Side-chain replacements in a minibinder against FlgN

The target is the bacterial flagellar protein FlgN: MPDSPTLLDLFAEDIGHANQLLQLVDEEFQALERRELPVLQQLLGAKQPLMQQLERNGRARAEILREAGVSLDREGLARYARERADGAELLARGDELGELLERCQQANLRNGRIIRANQASTGSLLNILRGQDAPSLYDSRGGTASSSRQRPLSQA

The starting binder is: SEEEALFAAYAYYRAADIDEDMSEEEVEEIIEKLEEILEEIDDDDPVGKLIVKDAIGSLKFFYKKIL

A model of the two together, with the target as the first chain:
Amino acid sequence: MPDSPTLLDLFAEDIGHANQLLQLVDEEFQALERRELPVLQQLLGAKQPLMQQLERNGRARAEILREAGVSLDREGLARYARERADGAELLARGDELGELLERCQQANLRNGRIIRANQASTGSLLNILRGQDAPSLYDSRGGTASSSRQRPLSQA
Amino acid sequence: SEEEALFAAYAYYRAADIDEDMSEEEVEEIIEKLEEILEEIDDDDPVGKLIVKDAIGSLKFFYKKIL
């Protein structure tokens, strides 16, 4: 049976998913600060289905708006809602989800900053992964893929 | 170690996840590289797999800008 959820259904589901995601991202911050890798593993596992559901539902919302011939943004939602008896609720739910997703994004950025801070003190691993000290520069000539682990520590 | 390399890869791609100036092609290229890394991680390293899966999921989710 094809899935035909309403736009309100999609918003309501994702408000729940976004609240759960925000809680997981906040707990992730604590696990990162405390370097609790088993806890981090559990949290990352729980995040996966939430992010997948949010992505799928977001595509479904975009398709509804596209079929209605409006833009895929808040203005398009407002035009879509103008023709409907439930339009005020649509806008309120959309705004609520948007605010939750923005909070999720900010929490995710916070976690990214602590991850980067933890790596900055252990050497140039990030530069190597970004390709700026590319293996082709060192590995193709040196023959060993030390990956910036530095042979001086083992040689000195 | 493999754990430190995986953690650095995670940090790298999570940092890229917040770069609003990246083109769609750049994001897809990073995702493809992460998927290759995921395939190379041993089945006995579930933490490494989850870390890379989280990076992939985050790029797909946050890059597409949900309505």
């Amino acid at each position: 049976m094809p899935d035909s959820p309403t736009l309100l259904d999609l918003f309501a589901e994702d408000i729940g998913h976004a609240n759960q995601l925000l809680q997981l991202v906040d707990e992730e911050f604590q696990a990162l600060e405390r370097r609790e890798l088993p806890v981090l593993q559990q949290l990352l596992g729980a995040k996966q289905p939430l992010m997948q559901q949010l992505e799928r539902n977001g595509r479904a919302r975009a398709e509804i708006l596209r079929e209605a011939g409006v833009s895929l943004d808040r203005e398009g939602l407002a035009r879509y809602a103008r023709e409907r008896a439930d339009g005020a609720e649509l806008l309120a739910r959309g705004d609520e989800l948007g605010e939750l997703l923005e909070r999720c994004q900010q929490a995710n950025l916070r976690n990214g900053r602590i991850i980067r801070a933890n790596q900055a003190s252990t050497g140039s691993l990030l530069n190597i992964l970004r390709g700026q000290d590319a293996p082709s520069l060192y590995d193709s000539r040196g023959g060993t893929a030390s990956s910036s682990r530095q042979r001086p520590l083992s040689q000195a | 170690s493999e754990e430190e390399a995986l953690f650095a890869a995670y940090a790298y791609y999570r940092a890229a996840d917040i770069d609003e100036d990246m083109s769609e092609e750049e994001v897809e290229e990073i995702i493809e590289k992460l998927e290759e890394i995921l395939e190379e991680i041993d089945d006995d390293d579930p933490v490494g797999k989850l870390i890379v899966k989280d990076a992939i999921g985050s790029l797909k989710f946050f890059y597409k800008k949900i309505l």

Every structure and binding outcome here comes from computation rather than experiment.

1. Binder helix 1 receives E4D, A8M and Y10F. Glu4 grazes target Leu125, Ala8 rests against it, and Tyr10 hydrogen-bonds to target Glu28 and touches Ile115. Would you keep this variant or drop it? Either way; predicted binding is about the same, so the starting design remains the current lead. Asp4 makes no lasting contact, Met8 stays on Leu125, and Phe10, lacking the hydroxyl, settles against target Leu32, Leu40 and Leu44. Nonpolar contact may offset the lost hydrogen bond.

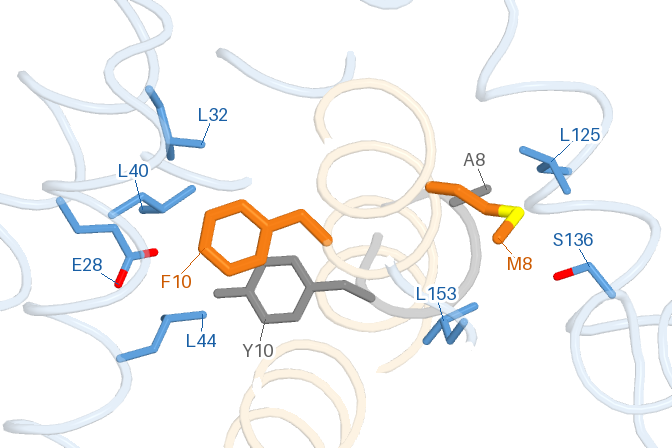
Y10F and A8M with target Glu28, Leu32, Leu40, Leu44 and Leu125, showing old side chains in gray, new ones in orange and target residues in blue. Throughout, dashed lines are the polar contacts of just the one model drawn; the description keeps to bonds found in a majority of the models.

2. Next come I18F in helix 1 and I37V and E40S in helix 2. Only Ile18 reaches the target, brushing Leu109 and Arg116. How does the variant compare with the current lead? It is predicted to bind better and takes over. The binder repositions, and Phe18 lies against target Asn108, Gly112 and Ile115, with a backbone hydrogen bond to Arg116. Val37 and Ser40 make no contact, so the likeliest help is the ring filling the space that glycine leaves open.

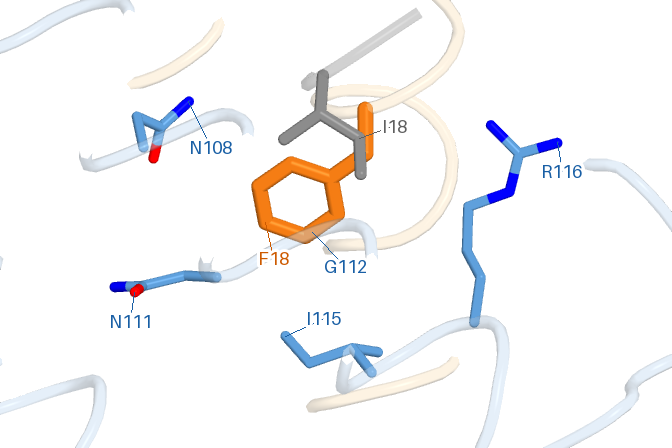
I18F with target Asn108, Gly112, Ile115 and Arg116, the old binder overlaid on the new pose.

3. F7N changes a helix 1 ring lying on target Leu32 and Arg35, and D42Q a loop residue that skims target Arg149. Would you expect the pair to loosen the binder's hold? Yes, the modelled hold loosens. Asn7 meets target Gln119 instead, Gln42 finds no partner, and binder Phe18 slips off target Asn108 and Ile115. A small polar amide probably cannot replace the ring on this greasy patch.

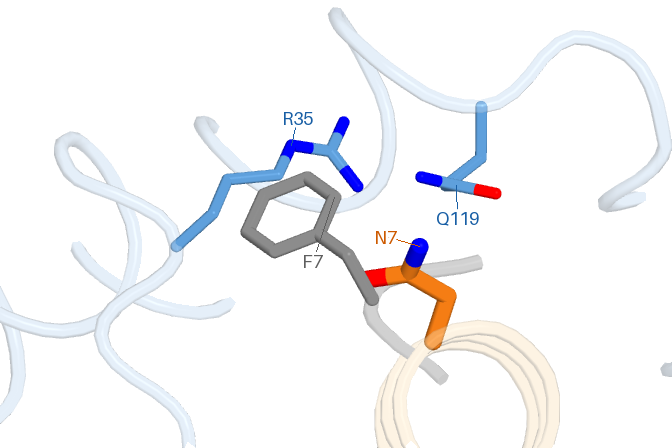
F7N with target Arg35 and Gln119, the old binder overlaid on the new pose.

4. This step combines E3L and A5D in helix 1 with K53R in helix 3. Glu3 touches target Leu37, Ala5 has no partner, and Lys53 makes a backbone hydrogen bond with target Gln48. Is that a gain or a loss? Seemingly a loss in predicted binding. Leu3 keeps Leu37, Asp5 touches nothing, and Arg53 meets Gln48 without the hydrogen bond. Binder Met22 and Ile30 leave target Leu126, but the contacts single out no cause.

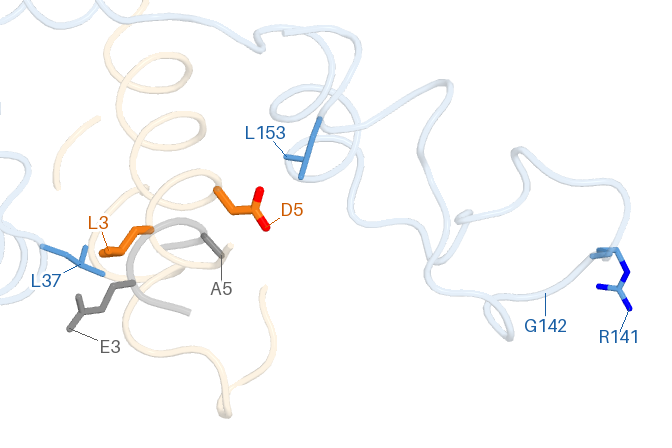
E3L and A5D with target Leu37, Arg141, Gly142 and Leu153.

5. K53R is now paired with L6Y. Binder Lys53 has its backbone bond to target Gln48, while Leu6 in helix 1 only skims target Leu37 and Gln41. Is the interaction likely to be reinforced? Yes, greatly in the prediction, and this becomes the current lead. Tyr6 presses on Leu37 and Arg53 keeps the backbone bond. Binder Glu4 gains a salt bridge to target Arg35, and Phe7 adds target Glu36 and Leu40. The larger ring may seat helix 1 better, though neither replacement is tested alone.

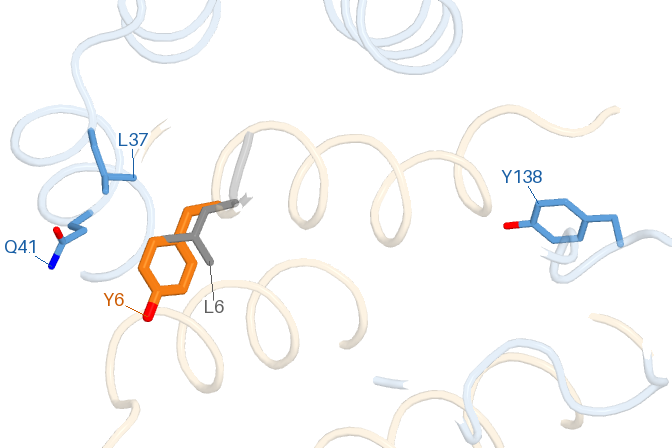
L6Y with target Leu37, Gln41 and Tyr138.

6. Y13D alters a helix 1 residue with no lasting target contact, and G57S a helix 3 glycine just within reach of target Gln48 and Met51. Is this a stronger or a weaker candidate? Much weaker, the prediction suggests. Neither position changes partners, yet binder Glu4, Tyr6 and Phe7 lose target Arg35, Leu37 and Leu32, respectively. The local contacts do not explain this, although aspartate is generally poor within a helix.

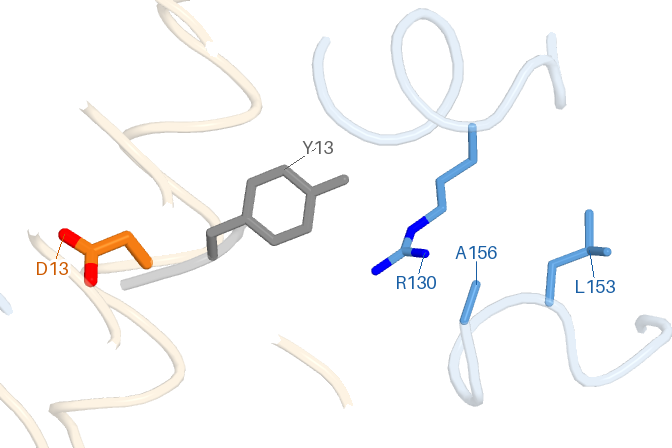
Y13D with target Arg130, Leu153 and Ala156.

7. A11G, F62I and I66F arrive together. Ala11 in helix 1 touches target Gln119, Phe62 in helix 3 covers target Cys104, Gln105 and Asn108, and Ile66 in the tail has no stable partner. Keep or drop? Drop it; predicted binding suffers. Phe66 gains target Leu54 and Glu55, but Gly11 and Ile62 make only glancing contact. The smaller side chains probably leave gaps, and glycine may also soften the helix.

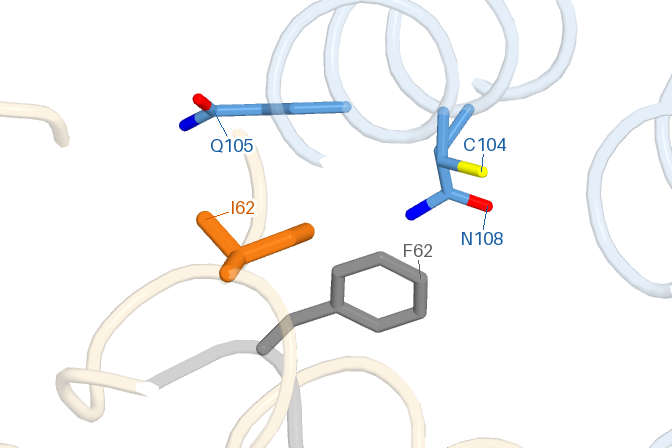
F62I with target Cys104, Gln105 and Asn108.

8. The replacements are E4F, Y6L and D54E. Binder Glu4 pairs with target Arg35, and Tyr6 rests on Leu37. Asp54 in helix 3 touches target Leu44 and forms a salt bridge with Lys47, near the like-charged Glu28. How does the variant compare with the current lead? It is predicted to bind far worse. Glu54 keeps its bridge, but Phe4 turns to target Leu153 and Ser154, Leu6 merely brushes Gln41, and binder Phe7 loses target Leu32, Arg35 and Glu36. Unseating the start of helix 1 is the likely cost.

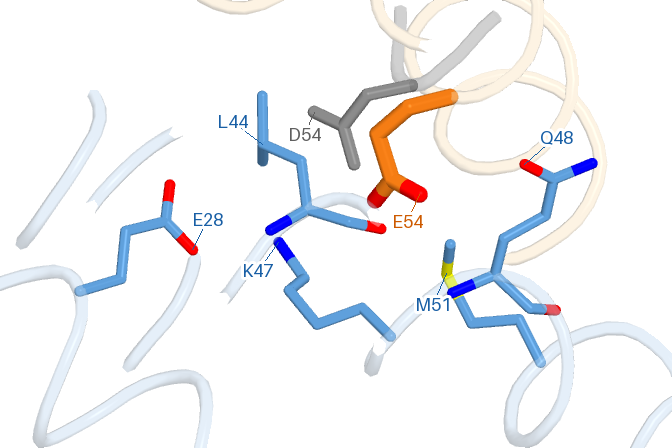
D54E with target Glu28, Leu44, Lys47, Gln48 and Met51.

9. Here the binder takes A11E, D42P and K60R. Ala11 touches target Gln119, loop residue Asp42 has no partner, and Lys60 in helix 3 grazes target Glu55. Would these loosen the hold? No, they tighten it in the model, giving a new current lead. Glu11 forms a salt bridge with target Arg35, hydrogen-bonds to Asn118 and touches Ile115. Arg60 settles on Glu55, while Pro42 makes no contact. The acid plausibly helps by linking two parts of the target, though Arg60 may share the credit.

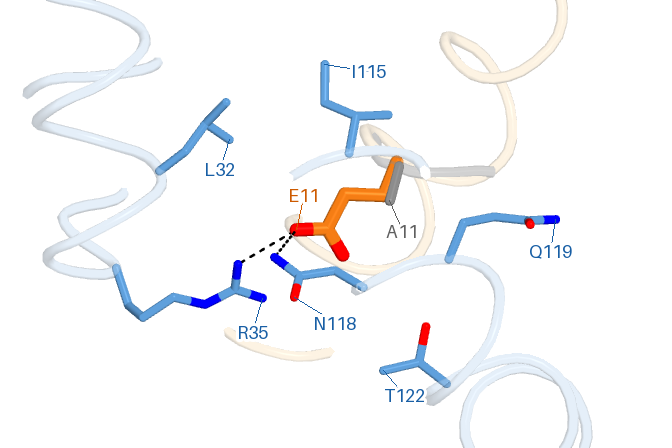
A11E with target Arg35, Ile115, Asn118 and Gln119.

10. Y12H, F61H and F62R exchange three aromatic residues. Binder Tyr12 touches target Pro135 and Leu137 and hydrogen-bonds to the Ser136 backbone. Phe61 lies among target Leu21, Met51, Leu54 and Glu55, and Phe62 covers Cys104, Gln105 and Asn108. A gain or a loss? Apparently a loss in computed binding. His61 retains only Met51 and Leu54, while His12 and Arg62 hardly engage. These sites seem to prefer larger or less polar rings.

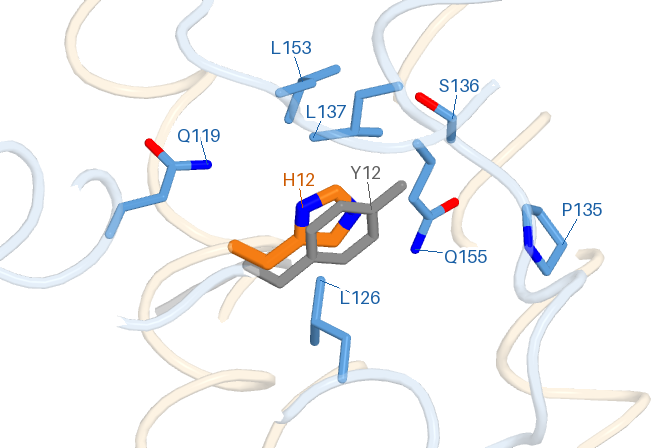
Y12H with target Pro135, Ser136 and Leu137.

11. D19W changes a loop residue with no partner, and R53Y the binder residue whose backbone bond goes to target Gln48. Is the interaction likely to be reinforced? No, it is predicted to be badly undermined. Trp19 skims target Asn108, and Tyr53 touches Gln48 and hydrogen-bonds to Gln52. Meanwhile binder Tyr10 loses target Ile115, and Glu11 loses Asn118. The added bulk may push helix 1 out of place.

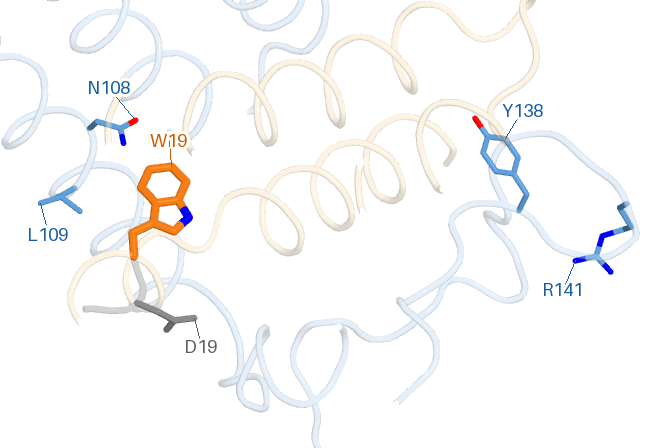
D19W with target Asn108 and Leu109.

12. F7M is tried with E36H. Binder Phe7 nestles among target Leu32, Arg35, Glu36, Leu37 and Leu40, whereas the binder's own Glu36, in helix 2, has no partner. Stronger or weaker? Neither; predicted binding is about equal, and the current lead stands. Met7 keeps all those neighbours except target Glu36, and His36 makes no contact. Since the variant with asparagine here fared worse, nonpolar bulk may matter more than aromaticity.

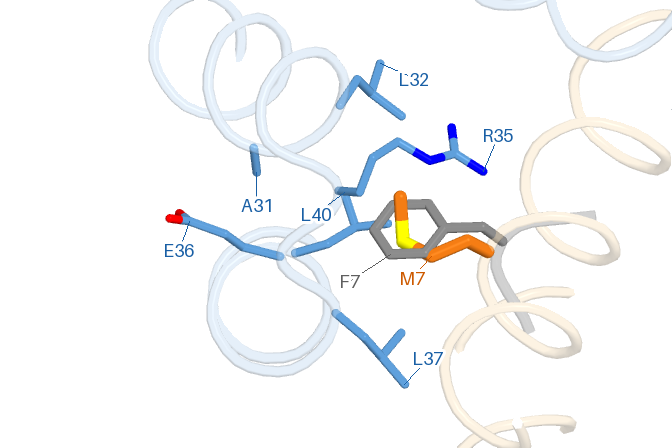
F7M with target Leu32, Arg35, Glu36, Leu37 and Leu40.

13. This step makes Y13V and L50N. Binder Tyr13 brushes target Leu137, and Leu50 in helix 3 lies against target Gln41 and Leu44. Would you keep it? Better to drop it, as modelled binding falls. Val13 grazes target Tyr138, and Asn50 retains only a faint touch on Leu44. An amide is probably a poor neighbour for that leucine.

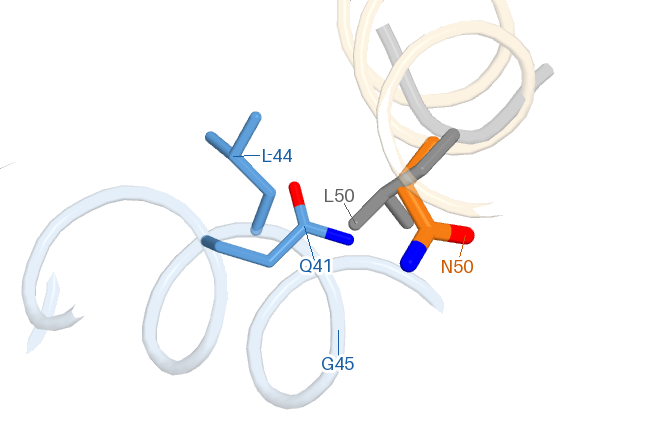
L50N with target Gln41, Leu44 and Gly45.

14. E11Q, Y13E and I30V follow. Binder Glu11 engages target Arg35, Ile115 and Asn118, Tyr13 skims Leu137, and Ile30 in helix 2 has no partner. How does this compare with the current lead? Predicted binding is worse. Gln11 keeps only Ile115, and binder Glu4 also loses target Arg35, while Glu13 and Val30 add no contacts. Glutamine is nearly glutamate's shape, so the missing charge is the likely explanation.

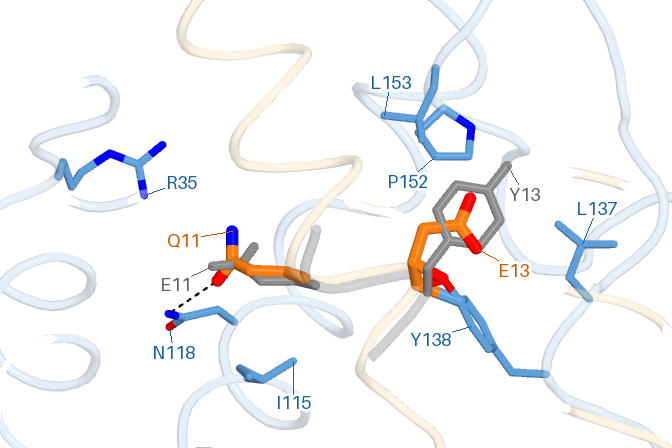
E11Q and Y13E with target Arg35, Ile115, Asn118 and Leu137.

15. Now come E3A, E11K and I51Y. Binder Glu3 touches target Leu37, Glu11 bridges Arg35 and Asn118, and Ile51 in helix 3 brushes Leu44. Would you expect a looser hold? Yes, far looser in the prediction. Tyr51 hydrogen-bonds to target Gln41, but Ala3 scarcely reaches Leu37. Lys11 keeps Ile115 and trades its polar partners for a backbone bond with target Gln119, and binder Tyr10 loses its bond to target Glu28. Repulsion between lysine and Arg35 may contribute.

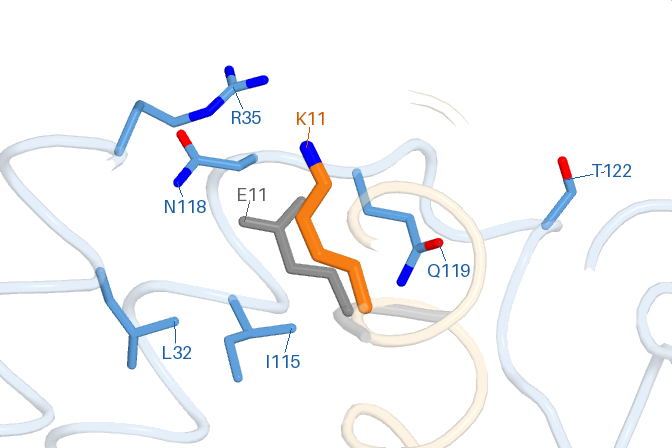
E11K with target Arg35, Ile115, Asn118 and Gln119.

16. D19P in the loop and I30F in helix 2 both alter binder residues without lasting target contacts. Is this a gain or a loss? Seemingly a loss in predicted binding. Pro19 skims target Leu109 and Phe30 finds no partner, while binder Phe18 loses target Ile115 and Ile66 loses Leu54. The cause is unclear, though a rigid proline could displace neighbouring Phe18.

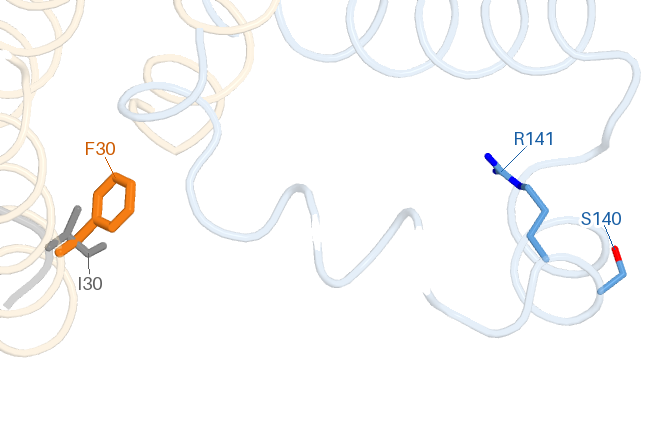
I30F with target Ser140 and Arg141.

The best design comes from step 9 and is predicted to bind far better than the start. It carries L6Y, A11E, I18F, I37V, E40S, D42P, K53R and K60R: SEEEAYFAAYEYYRAADFDEDMSEEEVEEIIEKLEEVLESIPDDDPVGKLIVRDAIGSLRFFYKKIL

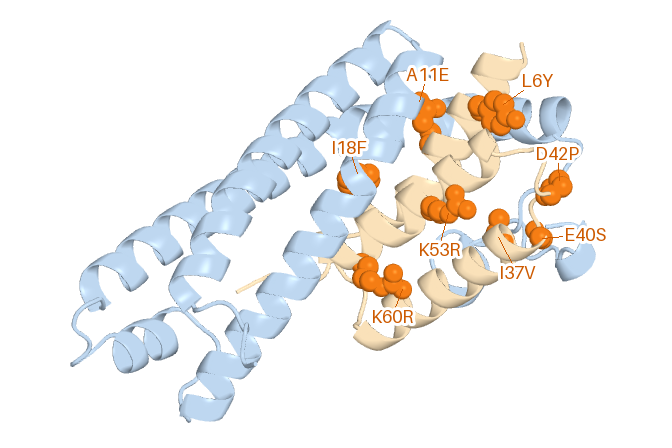
The final complex, with the target pale blue, the binder pale orange and side chains that differ from the start as orange spheres.

What does FlgN want from a binder? On binder helix 1, the predictions favor tyrosine at 6 against target Leu37, a large nonpolar residue at 7 among Leu32, Leu37 and Leu40, and phenylalanine at 18 over Gly112 and Ile115. They also favor glutamates at 4 and 11 facing target Arg35. Binder Tyr10 and Arg14 engage target Glu28, Asp17 bonds to Asn108, and Tyr12 reaches Pro135 and Leu137.

On helix 3, the predictions favor leucine at 50 beside target Leu44, an acid at 54 for Lys47, and phenylalanines at 61 and 62 against the Met51 and Cys104 patches. The binder's tail adds contacts around target Leu54 and Arg61.

Because every step combines replacements, these preferences are inferences. The predictions argue against polar residues at binder positions 7, 50, 61 and 62, against removing or reversing the charge at 11, and against assuming that positions with little target contact, such as 13 and 19, are free to change.